# Minibinder variants against a putative pterin-4-alpha-carbinolamine dehydratase

A phenylalanine on an exposed β-strand sits at the centre of this site on the target, a putative bacterial pterin-4-alpha-carbinolamine dehydratase. The 89-residue minibinder pairs its third strand with that strand, lays its second helix across the phenylalanine, and reaches toward histidine-bearing target loops nearby.

Target sequence: MAGSSTSRSALSPSEVRAGLSGLDGWSYEDDKLHRTLEFGTFREAMGFLTRIAFEAEELNHHPELFNVYSTVRIGLTTHDAGDKVSAMDLELARRINQIAWI

Starting binder sequence: GDKLTPEEAERFRERFIRMANELARKHGKKFLVEIFFGESQESGRPIAFIFIFDVKPGEPPQEVAFMMNFMPAKVDFDLLRKRVEEAAQ

Predicted complex (target, then binder):
């Protein structure tokens, strides 16, 4: 049921930017939402990634993930929307922020 | 519609590993690189997973970076190079 009301259709750039209002730390570039997080240790970064994996599985919507040491970089886009940002990407970004606000 | 042929997969693997080894040597390191190709569960389109380990004498390999769920046919290779250089430093 999670995500059943959330669209995977491409949003316009103005809709994406409007949806980013209130989503601290995310930027919109190259048809993706981007966020970088720095952790104090590798263990902390891996714990965060594990929590993201559970959210992604619940939504059946998976981010691009890049980890180097204790740095995590996240890219969100919807392949079925022509590799553009959808409301589902904004929803996942919101959930990631809920994990990361500490 | 981006099918990844075996030849394209091998070419990507060779290109990436060559670049990663070059960057590792530049920074006095030795990498072990493992690359896997699969399909997105959401879209059925080809995706890649890359794991990079730092190899030091007398120690087990230590994972220092990974890159997951990206489309090899569409990825900016300059972005990949930047991430690998971060891991090499």
């Amino acid at each position: 049921m999670a995500g059943s009301s959330t669209s995977r259709s491409a949003l316009s750039p103005s809709e994406v930017r409007a949806g980013l209002s209130g989503l601290d730390g995310w930027s919109y570039e190259d048809d993706k939402l981007h966020r970088t997080l720095e952790f104090g240790t590798f263990r902390e970064a891996m714990g965060f990634l594990t929590r993201i994996a559970f959210e992604a599985e619940e939504l059946n919507h998976h981010p691009e993930l890049f980890n180097v040491y204790s740095t995590v970089r996240i890219g969100l886009t919807t392949h079925d929307a022509g590799d553009k940002v959808s409301a589902m990407d904004l929803e996942l970004a919101r959930r990631i922020n809920q994990i990361a606000w500490i | 519609g981006d099918k990844l042929t075996p030849e394209e997969a091998e070419r990507f693997r060779e290109r990436f590993i060559r670049m990663a080894n070059e960057l590792a040597r530049k920074h006095g390191k030795k990498f072990l690189v493992e690359i896997f190709f699969g399909e997105s569960q959401e879209s059925g389109r080809p995706i890649a997973f890359i794991f990079i380990f730092d190899v030091k004498p007398g120690e087990p390999p230590q994972e220092v970076a990974f890159m997951m769920n990206f489309m090899p046919a569409k990825v900016d290779f300059d972005l990949l190079r930047k991430r690998v250089e971060e891991a090499a430093q």

Every structure and outcome here is a computed prediction, and none has been tested at the bench. Each variant is compared with the current lead, initially the starting binder.

## 1. A87->L

Binder A87, near the end of helix 2, hydrogen-bonds to target Y69 through its backbone. Leucine gives a predicted loss, and the variant has no reliable placement on the target. A backbone bond needs no larger side chain, and the added bulk may crowd it.

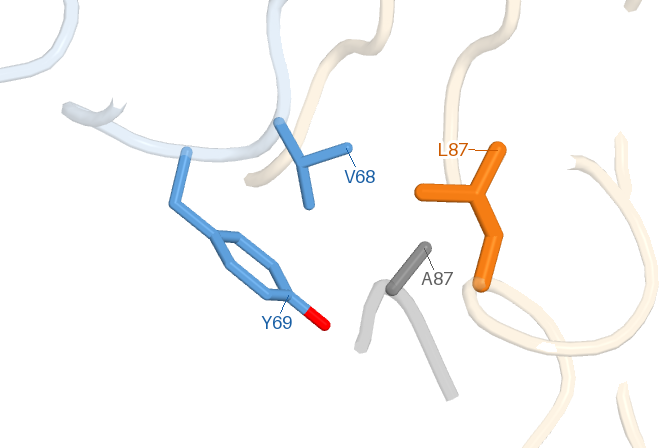
A87->L, with the old side chain in gray, the new one in orange, and target V68 and Y69 in blue. Here and below, any dashes link polar atoms that lie close in one sampled model; the discussion ignores those that don't recur across predictions.

## 2. R83->A

Binder R83 in helix 2 rests against target F66 and R73, bringing like charges together. The alanine variant is expected to be a weaker binder, and its pose is uncertain. Removing the repulsion is apparently not enough when so much packing surface goes with it.

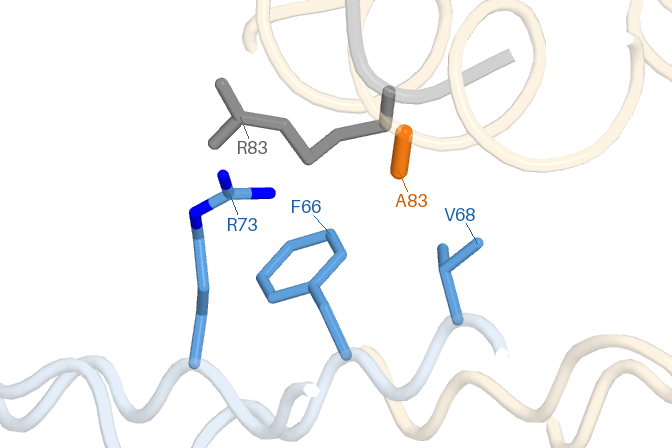
R83->A beside target F66, V68 and R73.

## 3. P61->D

Binder P61 lies in a loop and makes no consistent contact with the target. Aspartate brings a predicted loss, with no dependable model of the complex. Contacts do not explain this, though proline may help shape the loop leading into strand 3.

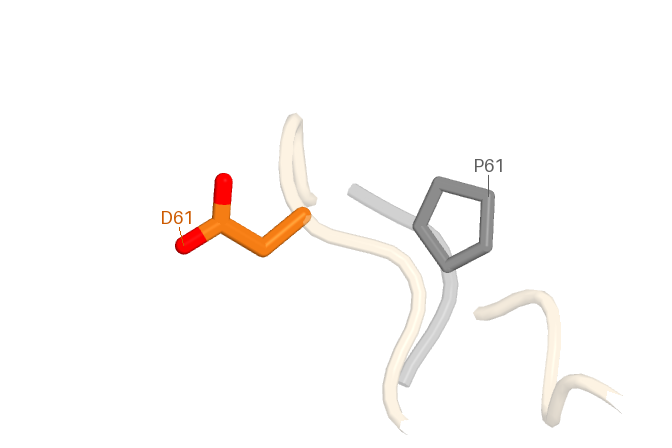
P61->D laid onto the current lead's pose, with no target residue close enough to draw.

## 4. A65->H

In strand 3, binder A65 touches target V68. Histidine is expected to make a weaker binder, and its contacts cannot be assigned. The ring may be too large for the space beside the paired strands.

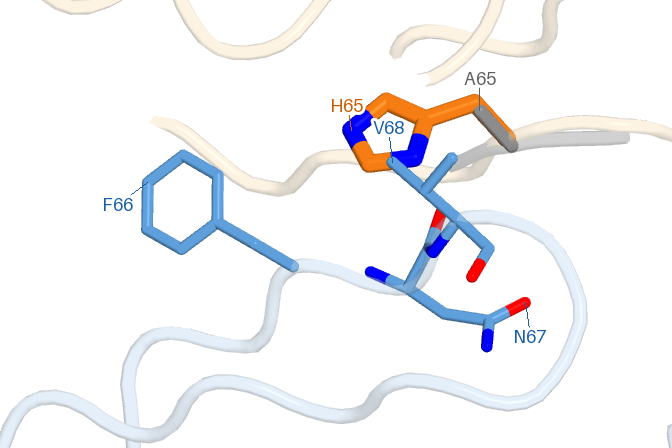
A65->H laid onto the current lead's pose, near target F66, N67 and V68.

## 5. F70->K

Binder F70, at the end of strand 3, leans on target E64. The mutation is a predicted loss and leaves the docking unresolved. Lysine could in principle pair with the glutamate, but the broad face of the ring seems more useful than an opposite charge.

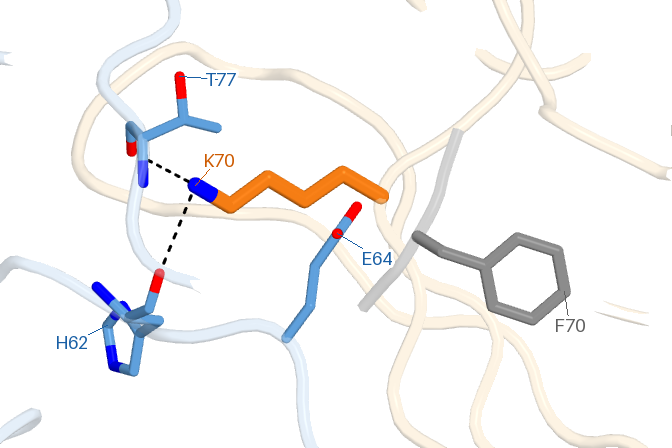
F70->K with target H62, E64 and T77.

## 6. A87->M

Methionine replaces binder A87, whose backbone bonds to target Y69. This variant is expected to be a weaker binder, and no trustworthy pose emerges. A flexible chain loses as branched leucine does, which suggests limited room at the helix end.

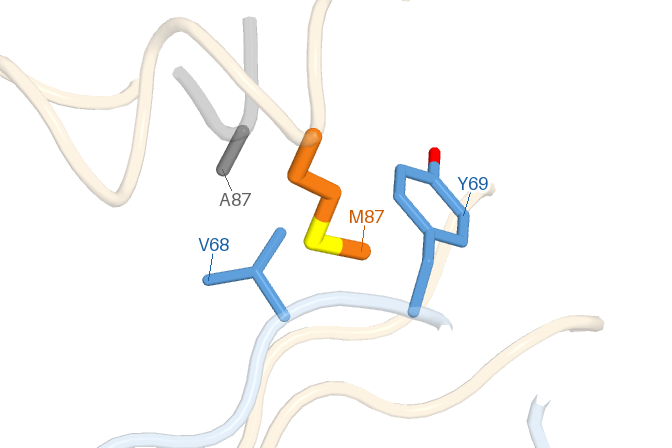
A87->M near target V68 and Y69.

## 7. M68->R

Binder M68 in strand 3 pairs backbone to backbone with target L65. Arginine produces a predicted loss, with the binder's position left in doubt. Although arginine can make the same backbone bond, its charge probably sits poorly beside the leucine.

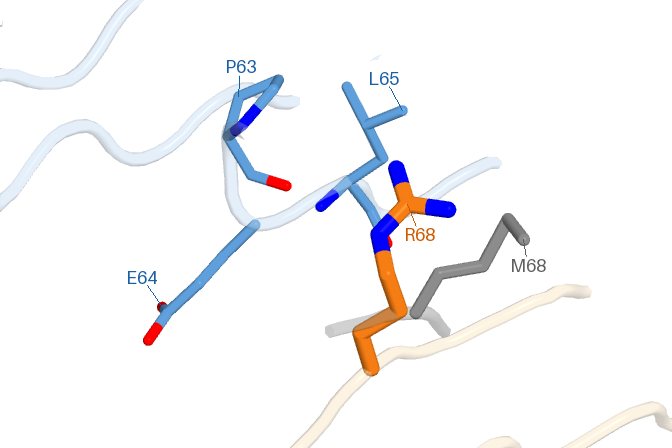
M68->R laid onto the current lead's pose, with target P63, E64 and L65.

## 8. F70->Y

This mutation adds a hydroxyl to binder F70, the ring lying against target E64. The result is a predicted loss without a well-defined complex. Aromatic character alone seems insufficient: both tyrosine and lysine add a polar tip, which may be costly to bury here.

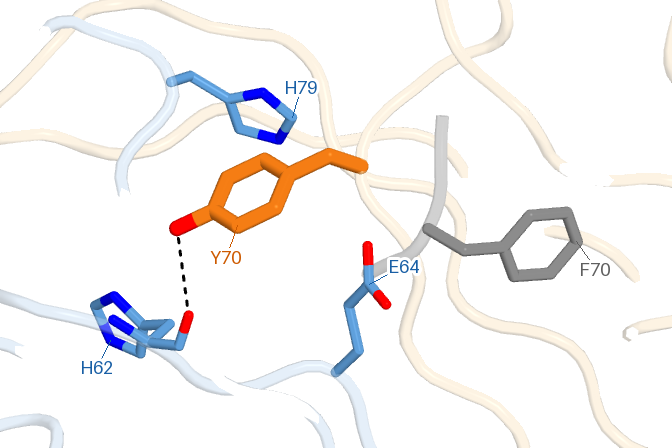
F70->Y among target H62, E64 and H79.

## 9. E86->Q

Binder E86 in helix 2 touches target V68 and forms a salt bridge with target R73. The glutamine variant is expected to be a weaker binder, and its interface is unresolved. Since glutamine keeps roughly the same shape, the missing negative charge is the likely cause.

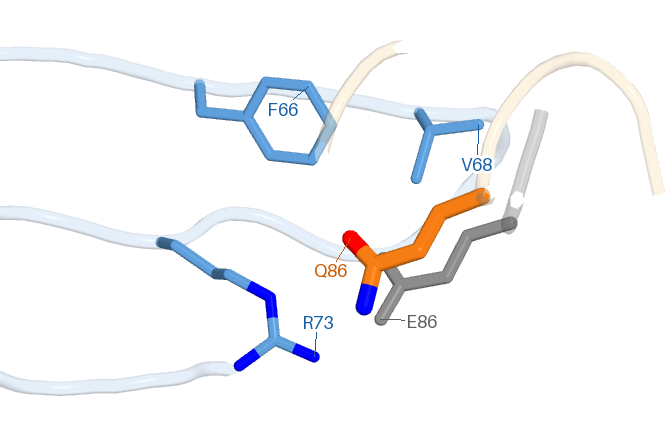
E86->Q with target F66, V68 and R73.

## 10. E42->Q

Binder loop residue E42 lies against target N60 and H61, hydrogen-bonding to H61 and to the backbone of target H62. With glutamine, predicted binding is essentially unchanged, and the mutation is not carried forward. Q42 keeps only the bond to H61, so the charge and the other contacts appear to add little in this background.

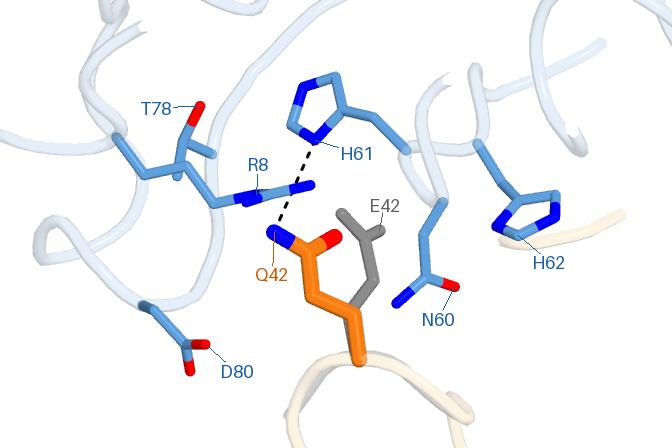
E42->Q surrounded by target R8, N60, H61, H62, T78 and D80.

## 11. A65->G

Glycine removes the methyl group with which binder A65 meets target V68. A predicted loss follows, and the variant cannot be placed with confidence. Glycine probably gives up packing and loosens the strand. Taken with histidine, this suggests that the position suits a small side chain.

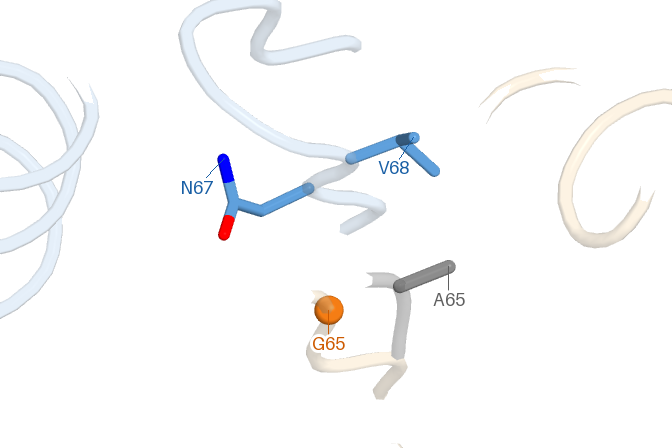
A65->G next to target N67 and V68.

## 12. E86->R

Arginine reverses the charge of binder E86, the salt-bridge partner of target R73. A weaker binder is expected, with no clear bound arrangement. Like glutamine, arginine cannot make that bridge, and it may also repel R73.

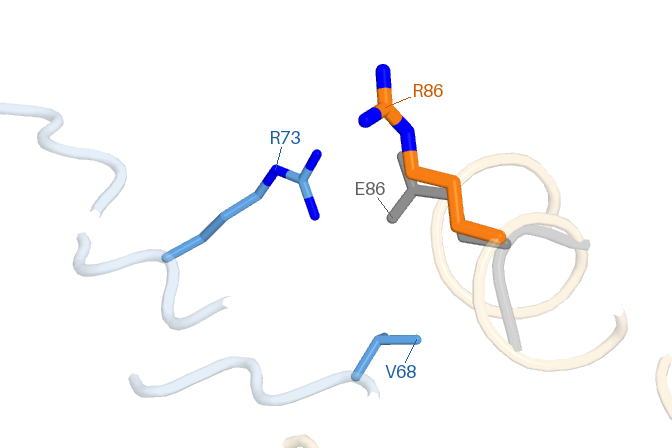
E86->R laid onto the current lead's pose, beside target V68 and R73.

## 13. N69->E

Binder N69 in strand 3 hydrogen-bonds to the backbone of target P63. Glutamate registers a predicted loss, and its contacts remain uncertain. The proline backbone can only accept a hydrogen bond, so the likely problem is that glutamate lacks asparagine's donor group.

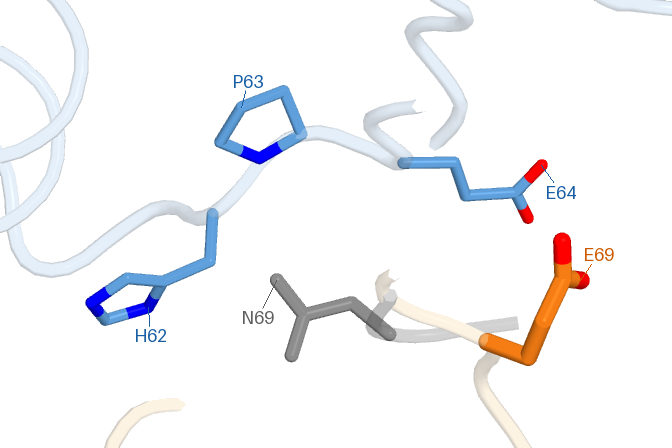
N69->E near target H62, P63 and E64.

## 14. A87->G

Binder A87, bonded through its backbone to target Y69, is trimmed to glycine. The variant is expected to be a weaker binder and settles into no convincing pose. Glycine may fray the helix end. Of the residues tried here, alanine seems to combine helix stability and small size best.

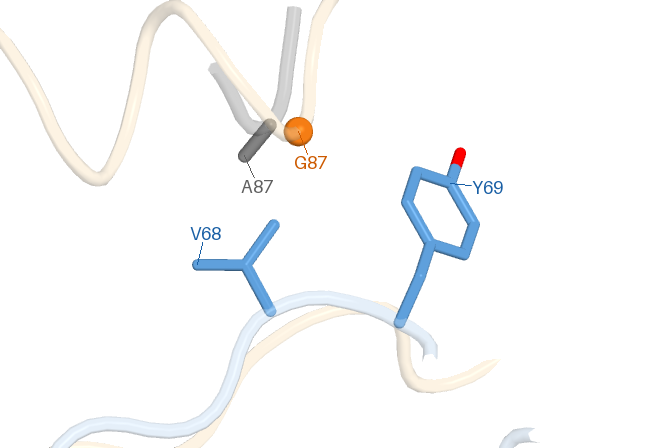
A87->G alongside target V68 and Y69.

## 15. R83->V

Valine replaces binder R83, which contacts target F66 and sits close to the positive charge of target R73. The outcome is a large predicted gain, and this variant becomes the current lead.

V83 nestles against target V68. Binder K82 now touches target R73, so a like-charge pairing persists nearby. Because alanine also removes the charge at position 83 and loses, charge relief alone is an unlikely explanation. Valine probably succeeds by also supplying a compact hydrophobic surface, large enough to meet V68.

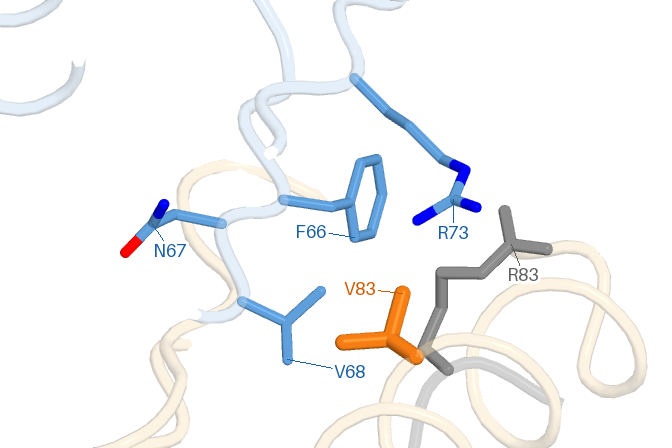
R83->V with target F66, N67, V68 and R73.

## 16. S43->D

In the current lead, which carries R83->V, binder loop residue S43 only grazes target H79 and D80. The aspartate variant is expected to be a much stronger binder, making R83->V/S43->D the current lead.

D43 lies against target H79, and neighbouring binder E42 gains a hydrogen bond to target H62. Binder R45, meanwhile, loses its salt bridge with target D83. An acidic side chain plausibly suits this histidine-rich patch and seats the loop well enough to outweigh the lost bridge.

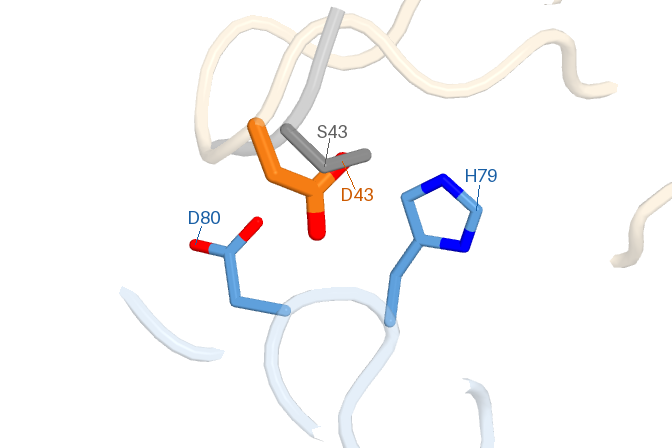
S43->D beside target H79 and D80.

## 17. N69->I

On the R83->V/S43->D background, isoleucine replaces binder N69, which hydrogen-bonds to the backbone of target P63. The predicted loss is large, and the current lead stands.

I69 contacts target F66, while binder F70 picks up contact with target H62 and a backbone hydrogen bond to target E64. Further along the strand, binder F66 loses its packing against target M46, L49 and N67. Like glutamate, isoleucine has no side-chain donor for P63. Without that anchor the strand may shift, trading a valuable hydrophobic contact for lesser ones.

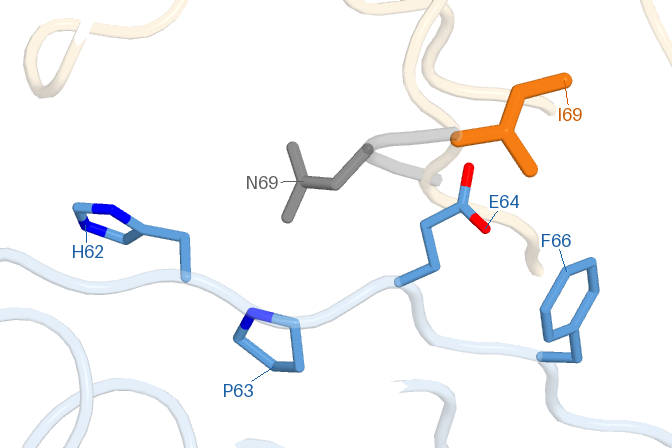
N69->I with target H62, P63, E64 and F66.

## The final design

The best design is R83->V/S43->D. Its interface is modelled with confidence, and it is expected to be a much stronger binder than the start.

Final binder sequence: GDKLTPEEAERFRERFIRMANELARKHGKKFLVEIFFGESQEDGRPIAFIFIFDVKPGEPPQEVAFMMNFMPAKVDFDLLRKVVEEAAQ

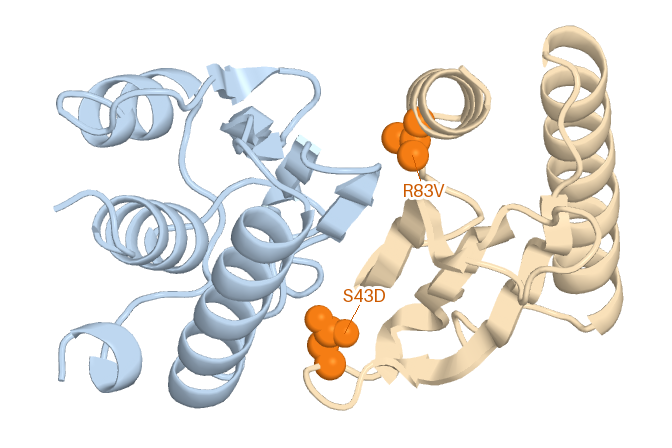
The whole final complex, with the target in pale blue, the binder in pale orange, and the side chains changed by R83->V/S43->D as orange spheres.

## What this target wants from a binder

The predictions favor a paired strand, with the backbones of binder V64, F66 and M68 bonded to target Y69, N67 and L65, and the ring of binder F66 reaching target M46 and L49. Along that binder strand they favor a small alanine at 65, an uncharged methionine at 68, a hydrogen-bond donor at 69 and a nonpolar ring at 70.

On binder helix 2, L79 and L80 cover target F66 in the final model. The favored pattern continues with a compact hydrophobic residue at 83 against target V68, an acid at 86 for target R73, and alanine at 87 beside target Y69. In the binder loops, aspartate is favored at 43 against target H79, and proline is worth keeping at 61. Binder E42 tolerates glutamine in the starting background, although in the final model it forms a salt bridge with target R8.

On the binder, the predictions argue against bulk or glycine at 65 and 87, arginine at 68, polar tips at 70, arginine or alanine at 83, and losing the acid at 86. They also disfavor giving up the hydrogen bond at 69 for extra hydrophobic contact.